Shaping a minibinder for a YbhB/YbcL family protein

The target is a YbhB/YbcL family Raf kinase inhibitor-like protein from Actinomycetes.

Target sequence: MTRKAIAVVVLLLGLAGCSSDPKPDSGHPPTAADTGQFAVVPGDGFHSDGSFDARMTCDSSGDYSPPLVFRHVPAGTAELVLSMVDDDKISPQSDPLIHWVQWKIPATAAGLQEHTKLAEAREALSDLGEATYNGPCPPAGQTHHYRFTLLALSKPIDLPNGAAARKVLDAAEPLVISTSGFVATYKRS

Starting minibinder sequence: MNASELEQAIRDIEAAIAAIDEAKLGSPAGGRLRVTARILRYELKQALKEQRRENRRRGLPPGA

Backbone model:
């Protein structure tokens, strides 16, 4: 069938790519205005046009998780849940590919530093089969849209570290008291 | 691909992922191999899930 021929051949072409990447814009994206509302906003890992810096992506050996800032976490929040999904990689069941999910993030957290895991937080087994951050890796020449979502929960989720990302998000859904998010882009050369 | 062929492809990609991880490649090409192989594993697992669902609907053995 056509899928067999395509899947077997394409992987070997990825090695030649990016020896001469354009120098990334070292400027930070404009910080989103503080509206006084619950928010997750990009930190210093994103360019001013809203794209990922390469160090946060598969185009880097580091694949560093991005810095994020949390604002105005609602009173009554028991924990936060963070996710990153690829809205341009949709399964046959119409679900976007889940790259990263953390839960048990303390309601007092001001954000995440680059390449940092809070000791209290748990990481889910992502659709990539890893309980850790794996950054954007769209097909060469394509721009994908990565959606970050922060959920404030009224009650904690009782799931072990490494629980499946879908299971964590499903458990969170009925407990959500507020949601914030943003979209960042990445194009591989 | 039938389900048995997809199962073999998943074993092969899992072996490739293990080899890539063991090599500890510290280059951008290494990062691309690491993540791209994991995305392919995901795609193969989704395809297997769909093939098994179709086999059940048709009353076929799981490996068909």

All structures and binding changes described here are computational predictions, unconfirmed by measurement.

The starting design is our baseline, and the first mutant carries the substitution R41E. In the binder's second helix, R41 hydrogen-bonds to the backbone of target L128 and forms a salt bridge with target E130. Briefly, what does R41E do to predicted binding? It impairs it severely. No reliable bound arrangement emerges, so the baseline stands. Glutamate cannot donate arginine's hydrogen bond, and its negative charge probably repels E130.

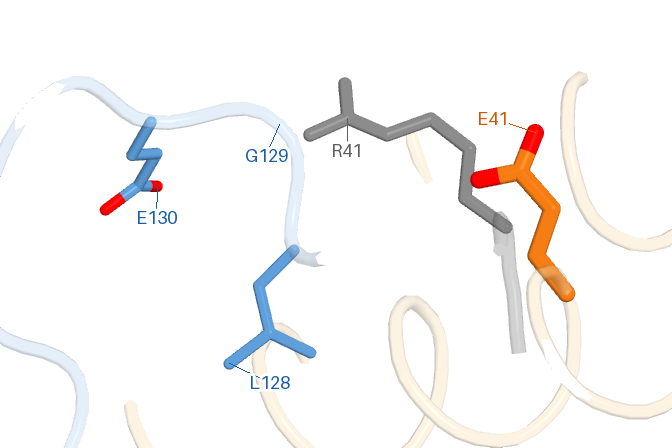
R41E beside target L128, G129 and E130, with the old side chain gray, the new one orange and target residues blue. Throughout, dashed lines are the polar contacts of just the one model drawn; the text follows the consensus of the predictions, so the two can differ.

L6Q changes a leucine in the binder's first helix that has no consistent contact with the target. True or false: this mutant is predicted to bind less tightly than the baseline. False; binding is roughly equal, and L6 stays. The binder shifts on the target, but glutamine also makes no lasting contact, which may be why the substitution matters little.

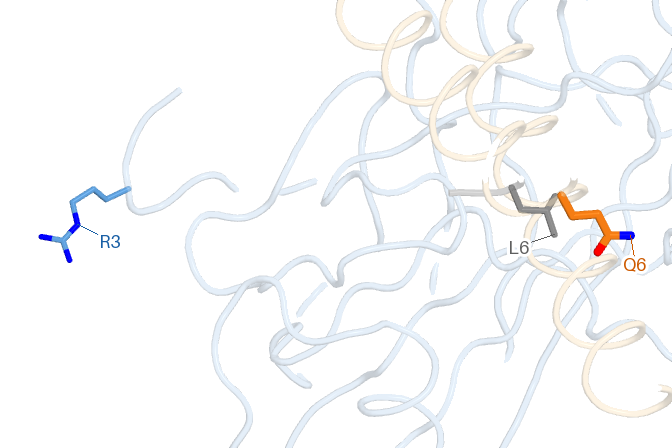
L6Q, shown with target R3.

Y42E replaces a second-helix tyrosine that rests against target L97 and D127. As far as binding goes, keep or toss? Toss; predicted binding is far worse. The mutant cannot be placed on the target with any certainty. A likely explanation is that glutamate removes the ring covering L97 while bringing a negative charge toward D127.

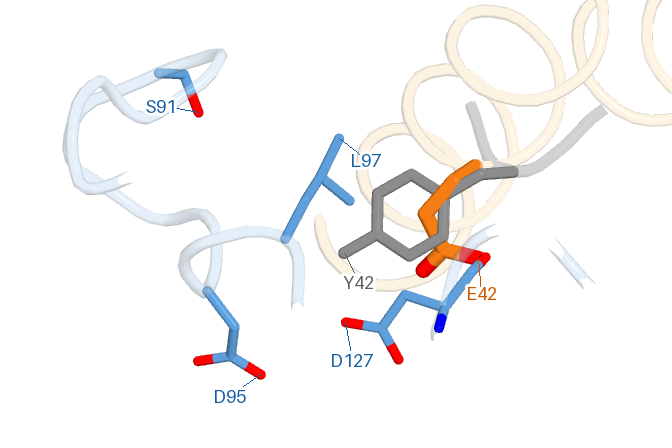
Y42E among target S91, D95, L97 and D127.

V35M lengthens a second-helix side chain that touches target C58 and C137. How is the thermodynamic favorability of binding affected? It is predicted to go up, and this mutant becomes the baseline. Methionine still meets both cysteines and also reaches target L128 and N134. Elsewhere, binder R34 loses its salt bridge to target D63, binder I39 leaves target L128, and binder D21 comes near the like-charged target E130. The longer, flexible side chain seems to fill this patch well enough to outweigh those costs.

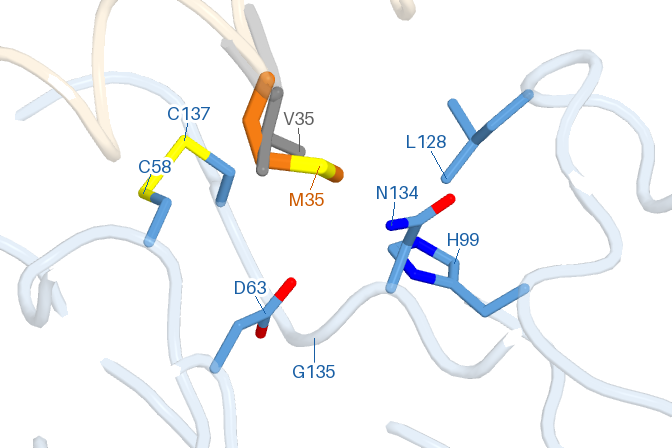
V35M among target C58, D63, H99, L128, N134, G135 and C137.

T36D puts an acid at the next position along the helix, where threonine has no regular partner on the target. In short, what happens to predicted binding? Essentially nothing, so T36 remains. The aspartate forms a salt bridge with target R188, and binder Y42 gains contact with target K89. The cost of pulling charged groups away from water may cancel the benefit of pairing them.

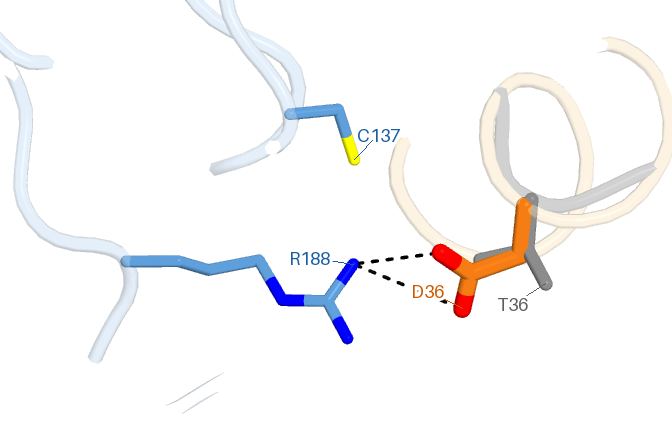
T36D near target C137 and R188.

R41K exchanges one positive residue for another at the site where the binder's arginine engages the target's L128 backbone and E130 side chain. True or false: the mutant is expected to bind less tightly than the baseline. True, and by a wide margin, so R41 is retained. Lysine keeps no stable contact with the target. Taken with R41E, this suggests that positive charge alone is insufficient, and that the site needs the reach and hydrogen-bonding geometry of arginine's guanidinium group.

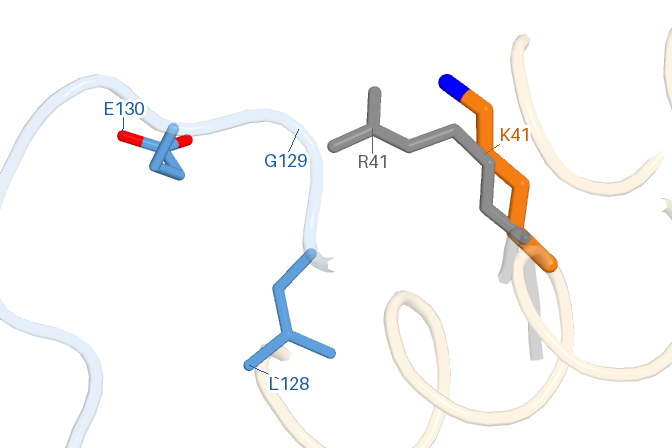
R41K beside target L128, G129 and E130.

Q51K adds a positive charge farther along the second helix, replacing a glutamine with no persistent target contact. Keep or toss? Either would do, as predicted binding is about the same, and the baseline keeps Q51. Lysine finds no partner either, so the position appears to lie outside the interface.

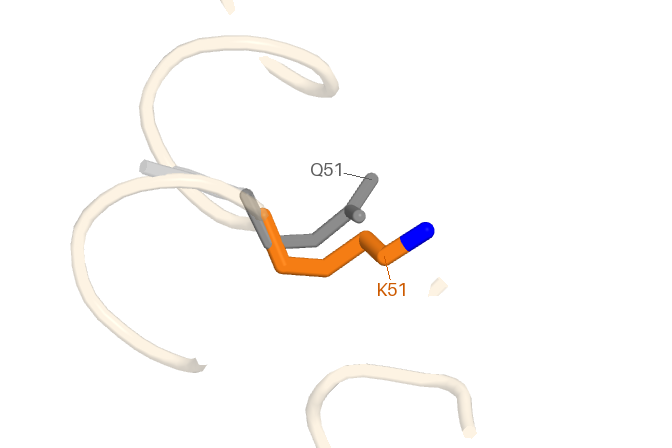
Q51K, with no target residue close enough to draw.

R38F replaces a second-helix arginine that lies against target L128 and E130 and forms a salt bridge with the latter. What happens to the computed favorability of binding? It goes down, and the substitution is dropped. Phenylalanine touches the same residues but cannot pair with a charge. The binder also shifts, and its D21 is no longer near target E130. Losing the salt bridge probably costs more than that relief provides.

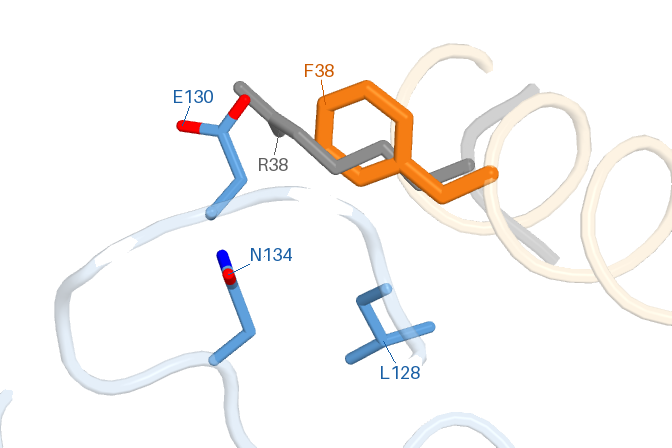
R38F with target L128, E130 and N134.

E43Y removes a second-helix glutamate that leans on target K89 and forms a salt bridge with it. Briefly, what is the effect on binding? Next to none is predicted, and E43 stays. Tyrosine contacts target I90 instead. Binder R38 and Y42 gain hydrogen bonds to the backbones of target L128 and D95, respectively, binder I39 meets target L97, and binder D21 moves clear of target E130. These apparent gains may merely offset the lost pairing.

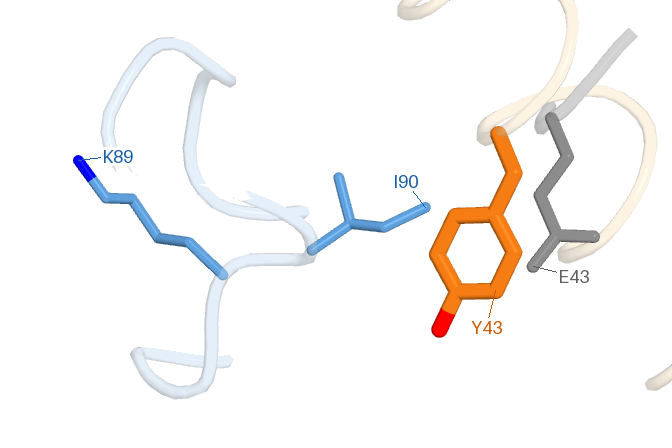
E43Y next to target K89 and I90.

Y42F takes the hydroxyl off the binder ring that sits against target L97 and D127. True or false: this mutant is predicted to bind less tightly than the baseline. False; it is predicted to bind more tightly, and the baseline becomes V35M+Y42F. Phenylalanine preserves both contacts. Binder R38 gains a hydrogen bond to the target's L128 backbone, binder Q46 reaches target S94, and binder E43 moves from target K89 to I90, while binder R32 loses a backbone hydrogen bond with target C58. Given Y42E, the site seems to prefer a nonpolar ring, perhaps because a hydroxyl is costly to bury here.

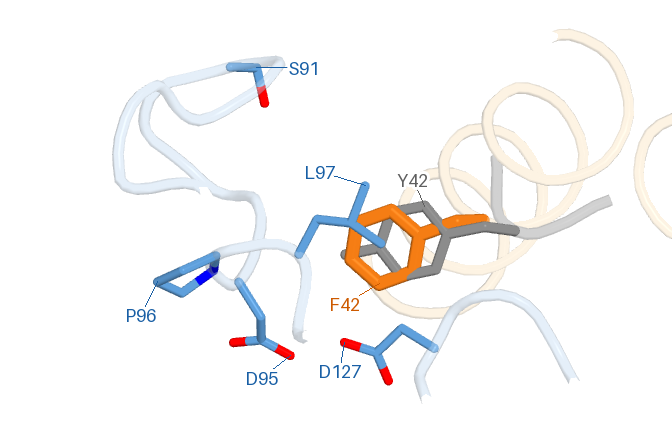
Y42F among target S91, D95, P96, L97 and D127.

E43V puts a small hydrophobic residue in place of the binder glutamate that now touches target I90. Is it one to keep or toss? Either; modelled binding hardly changes, and the baseline stays as it is. Valine also touches I90, which suggests that this contact does not depend on charge.

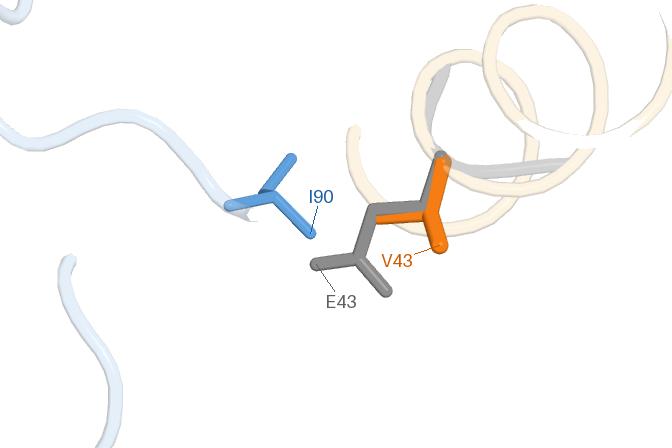
E43V beside target I90.

R34E reverses the charge of a second-helix arginine that, in the current baseline, forms a salt bridge with target E130. How does the thermodynamic favorability of binding respond? It is predicted to fall, so R34 stays. The new glutamate lies near E130, and trading attraction for repulsion is the likely cause.

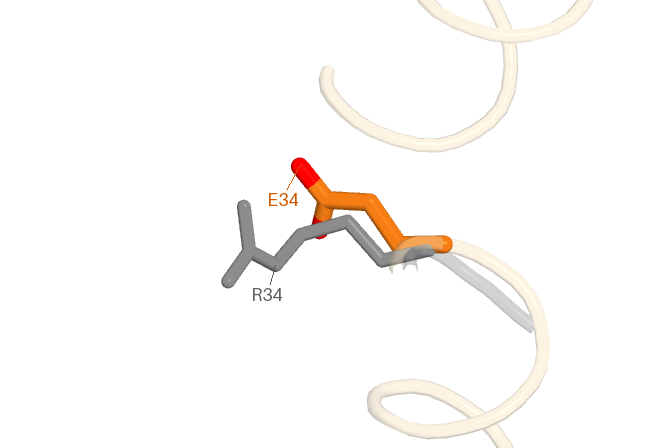
R34E, with the old binder laid onto the new pose and no target residue near enough to draw.

T36L enlarges the binder's threonine at position 36, which now just grazes target C137 and R188. What does it do to binding? It has no real predicted effect and is not carried forward. Leucine settles more fully against C137, but the added contact is apparently too peripheral to matter.

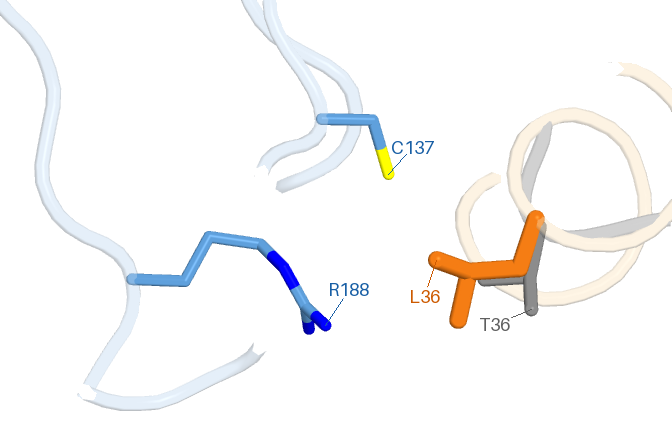
T36L near target C137 and R188, with the old binder laid onto the new pose.

E43K reverses the charge of the binder glutamate lying against target I90. True or false: the mutant is expected to bind less tightly than the baseline. False; the two come out about level, and E43 remains. Lysine makes the same contact. With tyrosine and valine also tolerated, this position seems largely indifferent to side-chain chemistry.

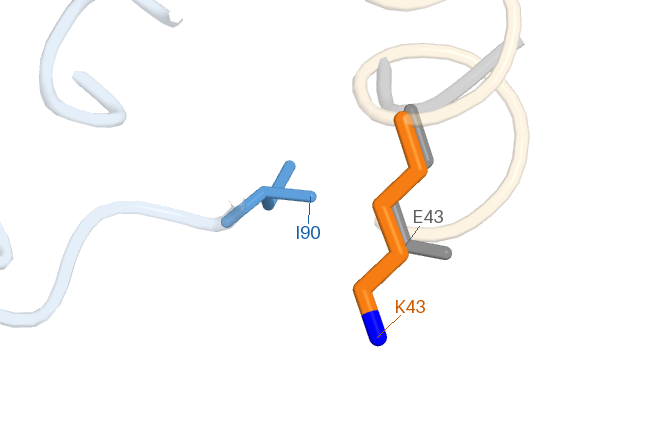
E43K beside target I90.

T36I gives the binder a branched nonpolar side chain where threonine lightly brushes target C137 and R188. For binding, keep or toss? Either; the prediction is much the same, and T36 is left in place. Isoleucine only skims C137, while binder R32 gains contact with target D59. As with aspartate and leucine, little seems to depend on this position.

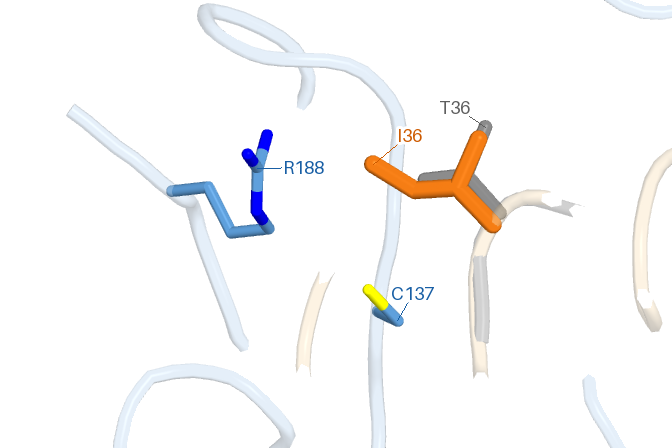
T36I near target C137 and R188.

Q46Y replaces a second-helix glutamine that fits against target S94 and D95 and hydrogen-bonds to the D95 backbone. How is the computed favorability of binding affected? It drops sharply, and Q46 is retained. Tyrosine contacts target S91 and S94 and hydrogen-bonds to S91, but the binder shifts. Its R34 loses the salt bridge to target E130, its I39 and E50 part from target C137 and Q93, respectively, and its D21 approaches the negative target E130. The bulky ring probably cannot fit this target loop without disturbing the rest of the interface.

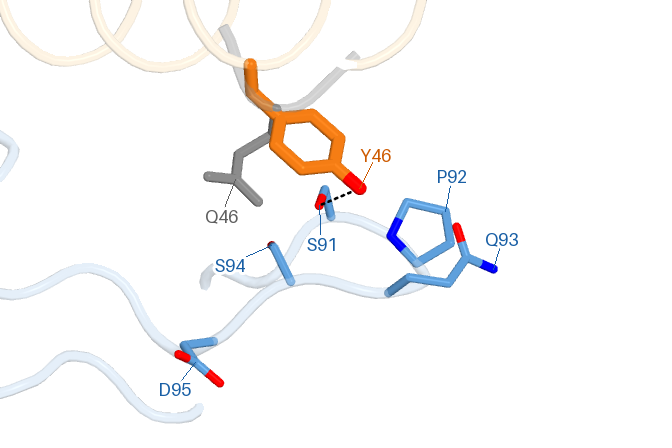
Q46Y along target S91, P92, Q93, S94 and D95.

G26N adds a side chain to a binder loop, where glycine makes only glancing contact with target S61. Briefly, what becomes of predicted binding? It is about unchanged, so G26 stays. Asparagine's contact with S61 is just as faint, and it presumably remains mostly in solvent.

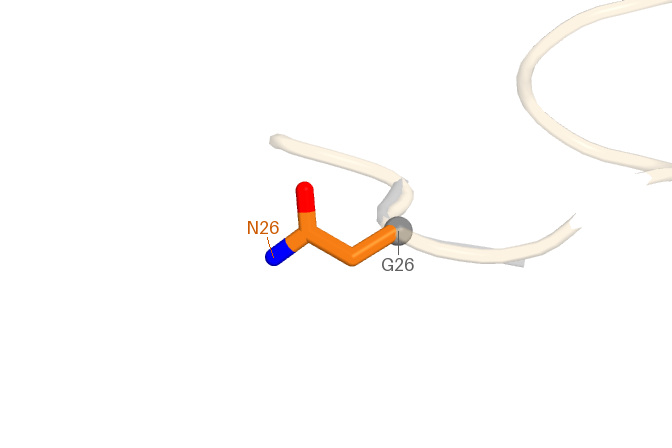
G26N, with the old binder laid onto the new pose and no target residue close enough to show.

G31N replaces a glycine early in the second helix that scarcely reaches target C58. True or false: this mutant is predicted to bind less tightly than the baseline. False; modelled binding is tighter, and the substitution is kept. Asparagine hydrogen-bonds to the backbone of target S60, while binder P28 and R32 gain contact with target S60 and D59, respectively. The amide likely spans a gap that glycine leaves open, securing this end of the helix.

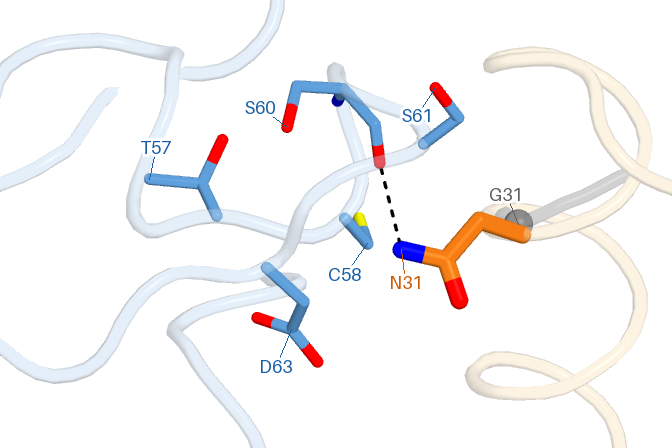
G31N among target T57, C58, S60, S61 and D63.

The best design overall is G31N+V35M+Y42F. It is predicted to bind far better than the starting design, and its interface is modelled with confidence.

Final sequence: MNASELEQAIRDIEAAIAAIDEAKLGSPAGNRLRMTARILRFELKQALKEQRRENRRRGLPPGA

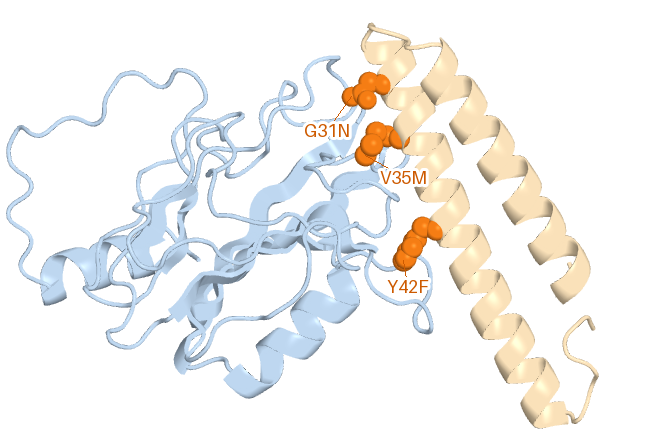
The whole final complex, with the target pale blue, the binder pale orange and the side chains of G31N+V35M+Y42F as orange spheres.

Against this target, the predictions favor a binder helix that combines nonpolar contacts, arginines and hydrogen bonds to the backbone of target loops. Binder position 35 does better with a long, flexible hydrophobic side chain, methionine, lying against target C58, L128, N134 and C137. Binder position 42 favors a plain aromatic ring against target I90, L97 and D127. On either side of these, amides suit the target loops, with binder N31 bonding to the backbone of target S60 and binder Q46 to that of target D95.

The acidic patch around target E130 favors arginine at binder positions 34, 38 and 41. In the final model, R34 pairs with target D63 and E130, R38 pairs with E130, and both R38 and R41 hydrogen-bond to the target's L128 backbone.

The predictions argue against glutamate at binder positions 34, 41 or 42, against aromatic replacements for R38 or Q46, and against even lysine in place of R41. Binder positions 6, 26, 36, 43 and 51 tolerate the substitutions tried but gain nothing in predicted binding, even where a new contact appears.